# Shaping a nanobody against a bacterial S4 domain protein

A surface that mixes charged and oily side chains poses a chemical problem: a binder must cover the hydrocarbon without burying charges that have no partner. The target here, a bacterial RNA-binding S4 domain-containing protein, offered such a mix, with arginines and acidic residues lying close to leucines and aromatic rings.

Target sequence: MRLDKYLQVTGLIKRRALANEACKLGLVKVNGVAAKATREVGVDDVIDISLARREMSIKVLQLISGNSLKKTIRHEYFSVLKDVEKTVVDDFWQDNPDE

Starting nanobody: QVQLVESGGGLVQPGGSLRLSCAASGFTISDYKMGWYRQAPGKQRELVARFYYELGTTYADSVKGRFTISGDNAKNTVYLQMNSLKPEDTAVYYCNAEELTETDGEESYNYWGQGTQVTVSS

Co-folded model of the target and the binder:
């Protein structure tokens, strides 16, 4: 399974196109190395994901054969090694530009 | 109907500043990848700045520290603040909205404004 599809199917990144772009931006690493969206995911892979508001690391336990994965059984398919919320590093929204 | 209307371009001296606006209609900017691109004469269109909620902000290396992309959700408008302008920044600036599909197709719809001219010269 391609890395971008894996990220979407597991719900780690909700949209396939967004997962693809995250890989292109170097925000996703497999086993410590920035990975392309086309990289095949394997058992025991460690996937690191660095989004604007979230840092995650997971270990692949078993491969997924479907197009979706129920939230209640995700723990059978990957284990969470790190899941931390980042401080907001993005000031794009100008809630008070009129001040 | 999706529309993007740029404004705020003009002629400015080197070292000057301009603020570009992109008023969007037909969609909500918080749901899209919003960006600014530019095309100088004889060159290909290039990314200047882009924002998406989950990915954050990306700037071209040539504009980092000088340009700032921002948005006002209430006005459904994206801005590009351009400071310390150089003659090399002379180009037509385009607002872009990229709709992300949730399918495997890898395709996205891109919407473009008509562009606004920025000219930096003494």
């Amino acid at each position: 399974m391609r890395l971008d599809k894996y990220l979407q199917v597991t719900g780690l990144i909700k949209r396939r196109a967004l997962a693809n772009e995250a890989c292109k931006l170097g925000l996703v690493k497999v086993n410590g190395v920035a990975a392309k969206a086309t990289r095949e995911v394997g058992v025991d892979d460690v996937i690191d994901i660095s989004l604007a508001r979230r840092e995650m690391s997971i270990k692949v336990l078993q491969l997924i054969s479907g197009n979706s994965l129920k939230k209640t059984i995700r723990h059978e398919y990957f284990s969470v090694l790190k899941d931390v919320e980042k401080t907001v590093v993005d000031d794009f929204w100008q809630d008070n530009p009129d001040e | 109907q999706v529309q993007l209307v740029e404004s705020g371009g003009g002629l400015v001296q080197p070292g000057g500043s301009l603020r570009l606006s992109c008023a969007a209609s037909g969609f909500t900017i918080s749901d899209y990848k919003m960006g600014w691109y530019r095309q100088a004469p004889g060159k290909q269109r290039e990314l200047v700045a882009r924002f998406y909620y989950e990915l954050g902000t990306t700037y071209a290396d040539s504009v980092k520290g000088r340009f700032t992309i921002s948005g006002d959700n209430a006005k459904n408008t994206v801005y590009l603040q351009m400071n310390s302008l150089k003659p090399e920044d002379t180009a037509v600036y385009y607002c872009n909205a990229e709709e992300l599909t949730e399918t495997d197709g890898e395709e996205s719809y891109n919407y473009w404004g008509q562009g606004t001219q920025v000219t930096v010269s003494s």

All structures and effects were computed by comparing predicted interfaces, and none was measured. Numbering runs sequentially along each chain, without an antibody scheme. Each step mutated the baseline, meaning the best design so far.

## Step 1: S30D, D31K, L55R

These mutations added an acid and reversed a charge in CDR1, and made a CDR2 leucine basic. The starting nanobody had no reliable placement on the target, so the old residues had no known partners. Predicted affinity declined. The variant also lacked a dependable pose, leaving no contacts to explain why.

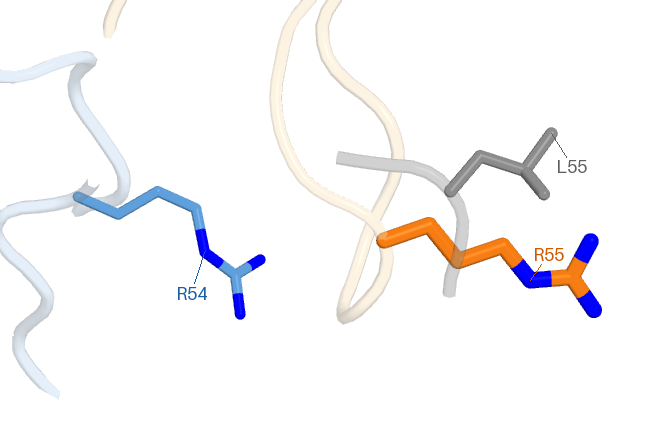
L55R near target Arg54, with the old side chain gray, the new one orange and target residues blue, as in all close-ups. Only one of the repeated predictions is pictured each time, with dashes for its possible hydrogen bonds; the description keeps to bonds found in a majority of the models.

## Step 2: D31H

Binder Asp31, still without a known partner, exchanged its carboxylate for an imidazole ring. Compared with the baseline, D31H was predicted to leave affinity about the same. The placement remained uncertain, and the mutation was dropped.

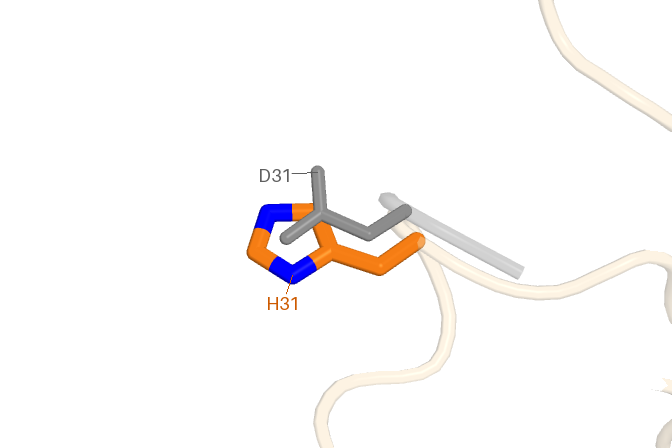
D31H, with no target residue close enough to draw.

## Step 3: E54I

In CDR2, Glu54, also unplaced, became a branched hydrophobic residue. E54I was favorable for predicted binding and entered the baseline. A defined pose emerged, with Ile54 against target Leu51 and its backbone hydrogen-bonded to that of target Ala52. Isoleucine probably suited this nonpolar neighborhood because it carries no charge that must shed water.

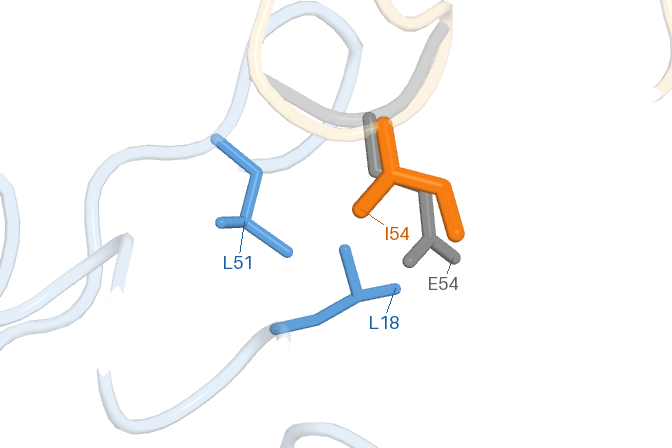
E54I with target Leu18 and Leu51.

## Step 4: F51G, G56R, D104N

Binder Phe51 had rested against target Asp90, Phe92 and Trp93, while Gly56 grazed target Ala52 and CDR3 Asp104 grazed target Gln8 and Arg16. Modelled affinity fell, and the baseline stayed. The pose became uncertain. Removing a ring from an aromatic cluster was a plausible cause, though the mutations were not tested separately.

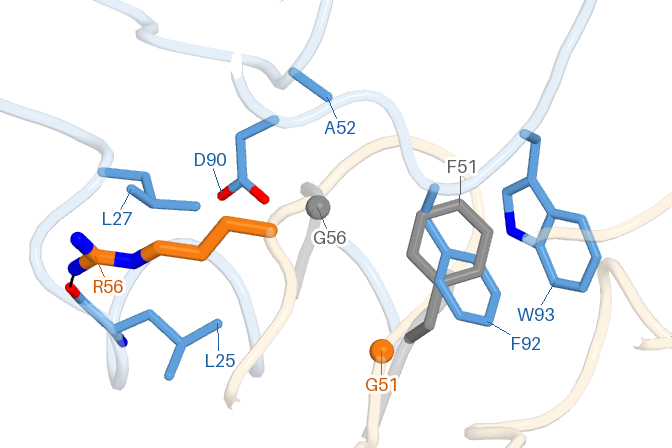
F51G and G56R with target Leu25, Leu27, Ala52, Asp90, Phe92 and Trp93.

## Step 5: L100Y, E102A

In CDR3, Leu100 had contacted target Arg15 and Leu18, with a backbone hydrogen bond to Arg15, and Glu102 had formed a salt bridge with the same arginine. The pair was predicted to enhance affinity greatly, and both were carried forward.

The nanobody shifted. Tyr100 lay against Ala17, Leu18 and Glu21 of the target helix, and Ala102 against Arg16 and Ala17. Binder Tyr52 moved from target Leu18 to Glu21 and Leu25, and binder Tyr53 reached Leu18. The binder's Arg50 lost a salt bridge to Glu21, and Ile54 left target Leu51. A broad ring beside a small methyl group may have fitted the helix well enough to outweigh the lost ion pairs.

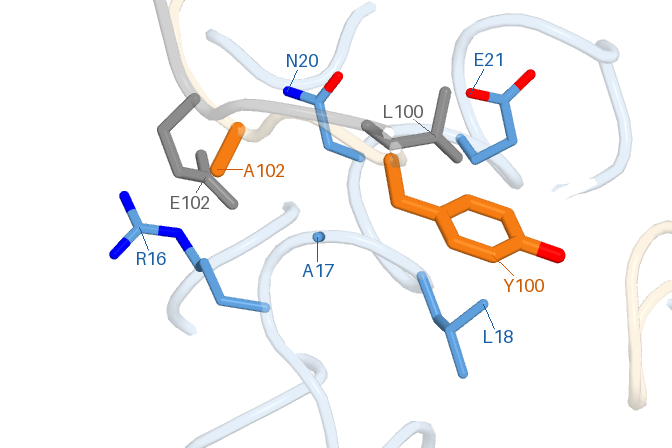
L100Y and E102A with target Arg16, Ala17, Leu18, Asn20 and Glu21.

## Step 6: D31E, T101V, Y109D

Binder Asp31 now held a salt bridge with target Arg15. In CDR3, Thr101 brushed target Ala17, Asn20 and Lys24, and Tyr109 had no lasting contact. The trio was strongly unfavorable for predicted binding and was discarded. No reliable pose survived. Lengthening the acid might have disturbed the salt bridge, but the cause was not isolated.

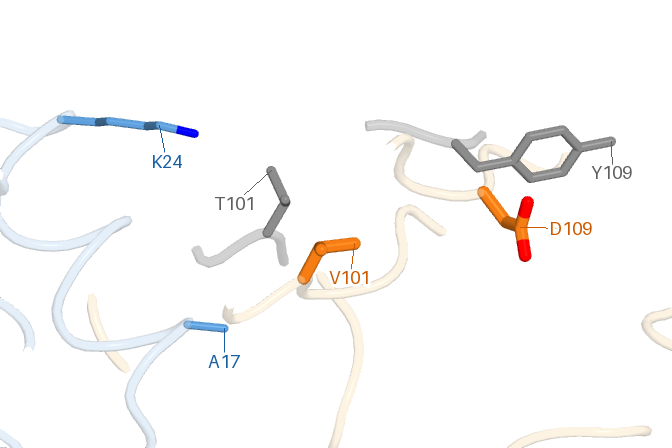
T101V and Y109D with target Ala17 and Lys24.

## Step 7: T57N, T101V, T103S

Neither CDR2 Thr57 nor CDR3 Thr103 had a steady partner, and Thr101 only skimmed the target helix. Predicted affinity dropped below the baseline. Asn57 grazed target Asp90, Val101 kept the same light contacts, and Ser103 found none. Binder Ser30, Ile69 and Ser70 lost touch with target Trp93, Phe92 and Gln94, respectively, suggesting a looser hold on the target's C-terminal tail.

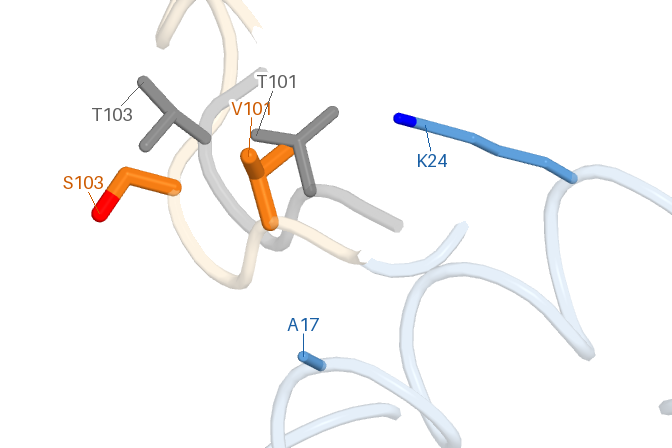
T101V and T103S with target Ala17 and Lys24.

## Step 8: Y52M, T101V, T103S

The same CDR3 pair was combined with replacement of binder Tyr52, whose ring spanned target Glu21 and Leu25. The set was predicted to reduce affinity and was not kept. Met52 retained only Leu25, while Val101 and Ser103 made glancing contacts. The narrower methionine may have covered too little of the helix in this pose.

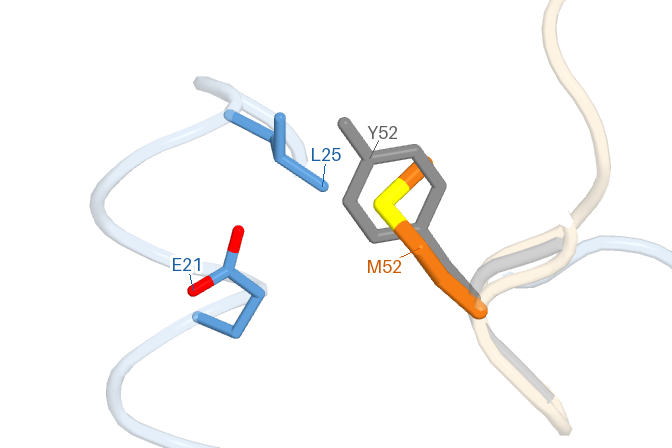
Y52M with target Glu21 and Leu25.

## Step 9: T57N, T103S

Both binder threonines, neither in steady contact, were changed with Thr101 left alone. This was unfavorable for modelled binding. Asn57 met target Asp91 and Ser103 brushed target Lys24, but binder Ser30, Tyr53 and Ile69 lost their respective contacts with target Trp93, Leu18 and Phe92. The new polar contacts apparently did not repay the lost packing, and the baseline stood.

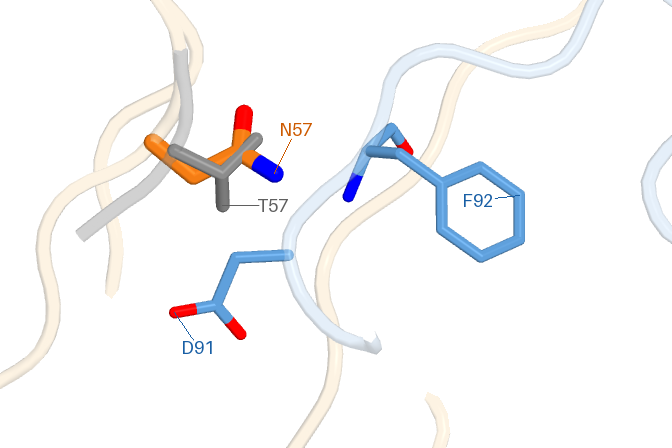
T57N with target Asp91 and Phe92.

## Step 10: D31E, T101V

This pair lengthened the binder acid that bridged to target Arg15 and removed the hydroxyl from lightly engaged Thr101. Predicted affinity declined sharply, so neither was kept. Glu31 had no steady partner, and Val101 just reached Arg15. Binder Tyr52 and Tyr53 lost the helix contacts gained in step 5, while Tyr52 returned to target Leu18 and Arg50 to target Glu21. Asp31 may have helped hold that particular baseline in place.

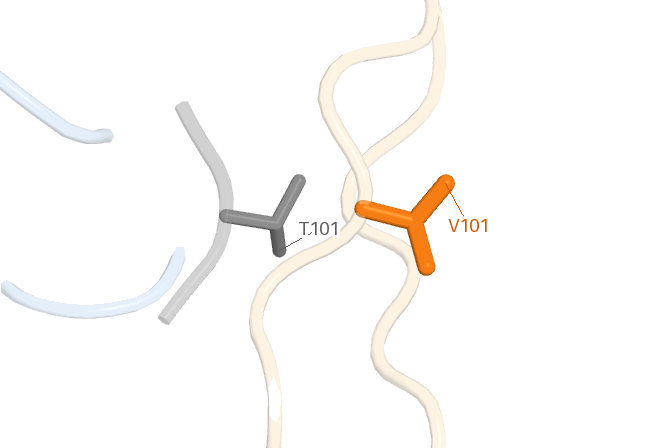
T101V, with no target residue close enough to draw.

## Step 11: Y53L, T101V, D104Y

Binder Tyr53 had touched target Leu18 and Trp93, Thr101 had skimmed the helix, and Asp104 had formed a salt bridge with target Arg2. The mutations were predicted to weaken binding greatly and were dropped. The nanobody could no longer be placed with confidence. Losing the ring, the ion pair or both could account for this.

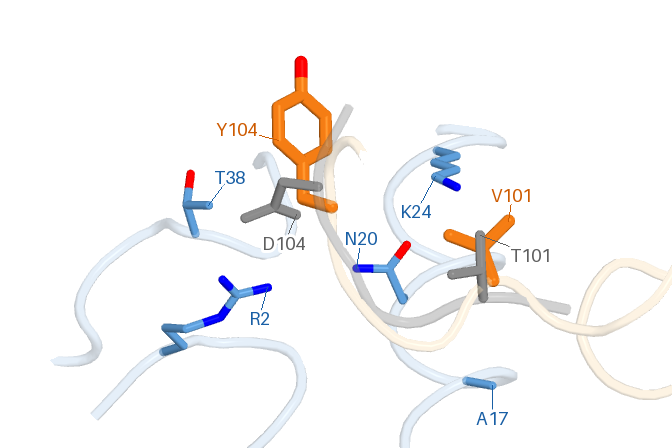
D104Y and T101V with target Arg2, Ala17, Asn20, Lys24 and Thr38.

## Step 12: Y52M

Binder Tyr52, lying across target Glu21 and Leu25, was now mutated alone. Y52M was unfavorable for predicted binding, and tyrosine stayed. Met52 again touched only Leu25. Methionine was therefore a liability in this background, probably because it gave up the Glu21 contact.

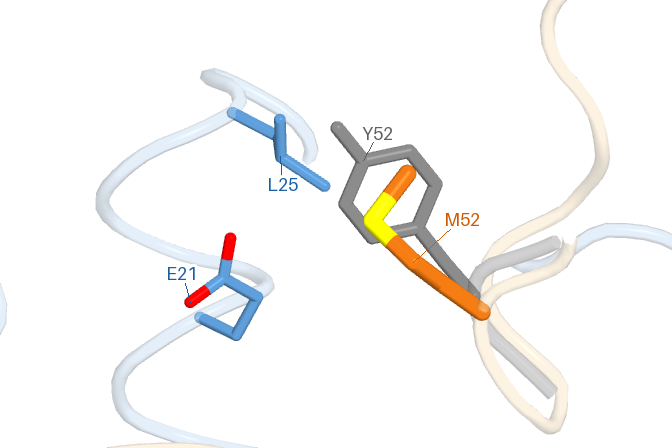
Y52M with target Glu21 and Leu25.

## Step 13: I29L, I54L, A102P

CDR1 Ile29 had leaned on target Trp93. Ile54 had touched target Leu18 while keeping its backbone bond to Ala52, and Ala102 had sat against target Arg16 and Ala17. Computed affinity fell far below the baseline, and no dependable pose remained. Leucine branches differently from isoleucine, and proline restricts the backbone, so any of the three could have spoiled a close fit.

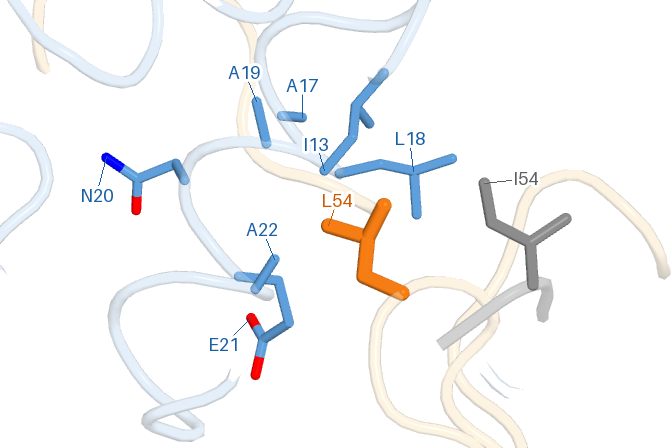
I54L with target Ile13 and the stretch from Ala17 to Ala22.

## Step 14: D31E, Y52M, T57N

Binder Asp31 had been paired with target Arg15, Tyr52 had covered target Glu21 and Leu25, and Thr57 had lacked a steady partner. Together, the mutations were predicted to enhance affinity, and all three joined the baseline.

The pose shifted. Glu31 only grazed Arg15, Met52 lay against Leu25, and Asn57 hydrogen-bonded to target Asp90. Binder Tyr53 gained packing and a backbone hydrogen bond with target Arg53. Meanwhile, binder Ile29 and Ser30 left target Trp93, and Phe51 left target Phe92. Each mutation had appeared in a poorer design, so the benefit probably came from the arrangement they allowed together.

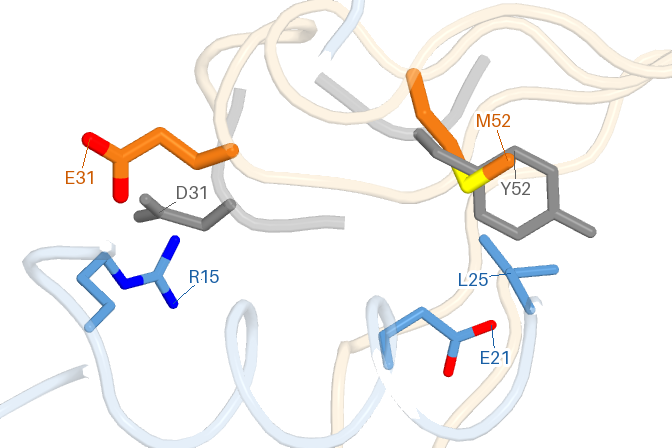
Y52M and D31E with target Arg15, Glu21 and Leu25.

## Step 15: T101V

Binder Thr101, still brushing target Ala17, Asn20 and Lys24, became the similarly shaped valine. T101V was roughly neutral for predicted binding and was not adopted. Val101 grazed Ala17 and Asn20, suggesting that the hydroxyl mattered little here. Binder Asn57 lost its bond to target Asp90 and Ser70 its contact with target Phe92, so neither seemed essential.

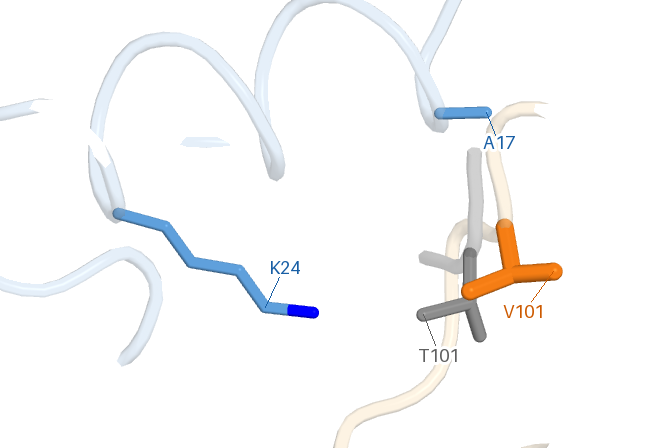
T101V with target Ala17 and Lys24.

## Step 16: E31V, Y53M, A102L

Binder Glu31 had grazed target Arg15, Tyr53 had engaged target Arg53, and Ala102 had nestled against target Arg16 and Ala17. Predicted affinity declined steeply, and the baseline was retained. In a shifted pose, Val31 touched Arg15, Met53 touched target Leu18, and Leu102 kept only Ala17. Earlier contacts with the target's tail returned, but binder Lys33 and Leu55 lost target Glu21, and Met52 lost Leu25. Extra bulk at 102 or loss of the ring at 53 may have unseated the nanobody from the helix.

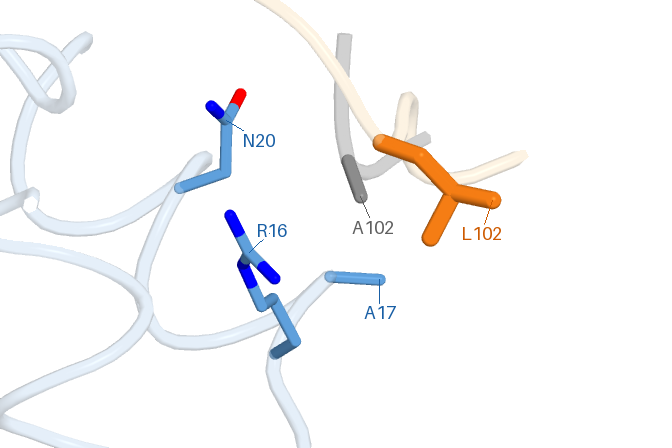
A102L with target Arg16, Ala17 and Asn20.

## Step 17: Y53D, A102Q, D104Y

Binder Tyr53, against target Arg53, and Ala102, against target Arg16 and Ala17, became more polar. Asp104, now only grazing target Asn20 and Lys24, became aromatic. The set was predicted to reduce affinity greatly and was discarded.

As the pose moved, Asp53 merely brushed target Ala52, Gln102 brushed Ala17 and Asn20, and Tyr104 found no partner. Binder Ser30 gained a backbone hydrogen bond to target Arg15, while Asn57 and Ser70 lost their tail contacts. Trading close packing for glancing contacts probably contributed, and the new acid formed no salt bridge with Arg53.

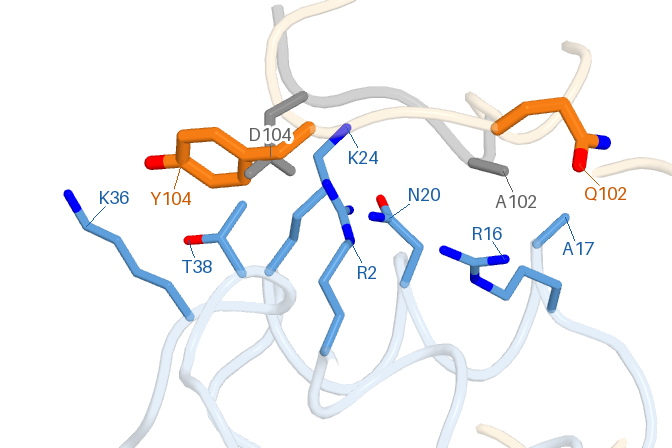
A102Q and D104Y with target residues including Arg16, Ala17, Asn20 and Lys24.

## Step 18: I54S, A102F

Binder Ile54 had made a backbone hydrogen bond with target Ala52, and Ala102 had touched target Arg16 and Ala17. The pair was strongly unfavorable for modelled binding and was dropped. Ser54 kept the bond and reached target Glu99, and Phe102 added target Asn20. However, the pose shifted, moving binder Met52 from target Leu25 to Glu21 and separating Tyr53 from target Arg53. The larger ring may have displaced the nanobody, although serine could share the blame.

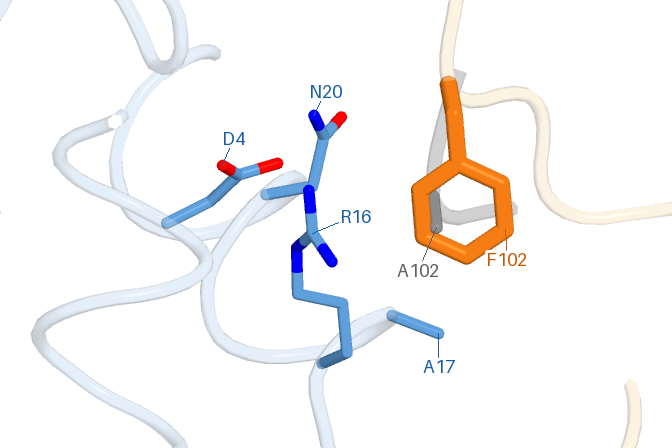
A102F with target Asp4, Arg16, Ala17 and Asn20.

## Step 19: Y109D

Binder Tyr109, with no lasting target contact, became an acid. Predicted affinity showed no real departure from the baseline, which was kept. Asp109 also had no steady partner, which probably explained the tolerance, although binder Ser70 lost touch with target Phe92.

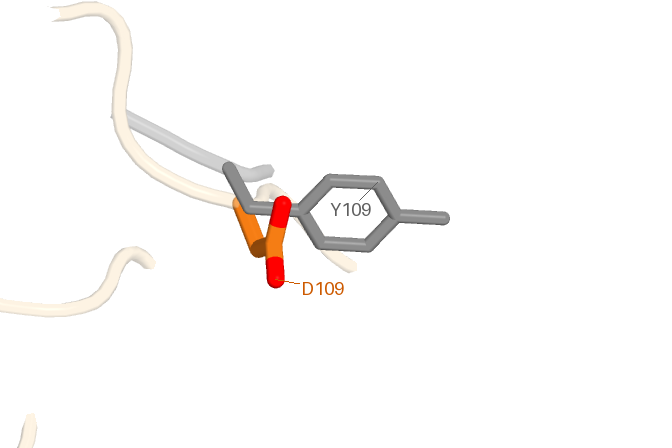
Y109D, with no target residue close enough to draw.

## The best design and what the target favors

The best design came from step 14 and carried D31E, Y52M, E54I, T57N, L100Y and E102A. Its predicted binding was far better than that of the starting nanobody, and its interface was modelled with moderate confidence.

Final sequence: QVQLVESGGGLVQPGGSLRLSCAASGFTISEYKMGWYRQAPGKQRELVARFMYILGNTYADSVKGRFTISGDNAKNTVYLQMNSLKPEDTAVYYCNAEEYTATDGEESYNYWGQGTQVTVSS

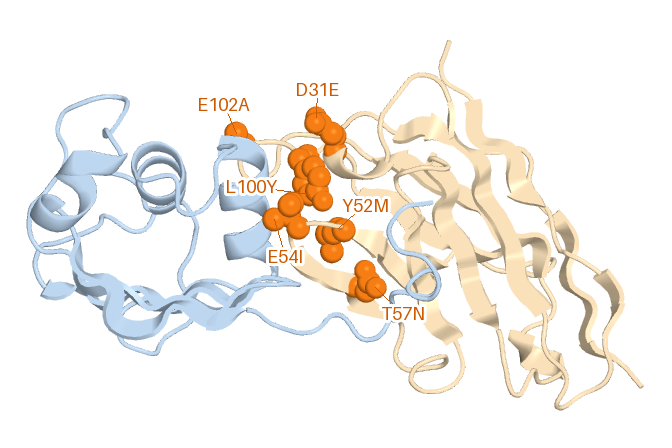
The final complex, with the target pale blue, the binder pale orange and the side chains that differ from the start as orange spheres.

The predictions favored close coverage of the target helix. Binder Tyr100 laid a ring across Ala17, Leu18 and Glu21, and small Ala102 fitted against Arg16 and Ala17. Hydrophobic Leu55 touched target Leu18, Glu21, Ala22, Leu25 and Leu27, while binder Lys33 supplied a positive partner for Glu21. Met52 covered Leu25, but was favored over tyrosine only alongside Glu31 and Asn57.

Beside the helix, the models favored isoleucine over glutamate at binder position 54, whose backbone bonded to target Ala52, and an aromatic residue at 53 against target Arg53. In the target's tail, Asp90 took a hydrogen bond from binder Asn57, Phe92 met framework Arg19, Ser70 and Tyr79, and Trp93 met framework Asp72. The Asn57 and Ser70 contacts appeared dispensable, and binder positions 101 and 109 tolerated the substitutions tested alone.

The predictions argued against enlarging Ala102 or replacing Tyr53 or Ile54, although those mutations were only tested in combinations. They also argued against judging a mutation by its own new contacts, since these often came at the expense of packing elsewhere on the target.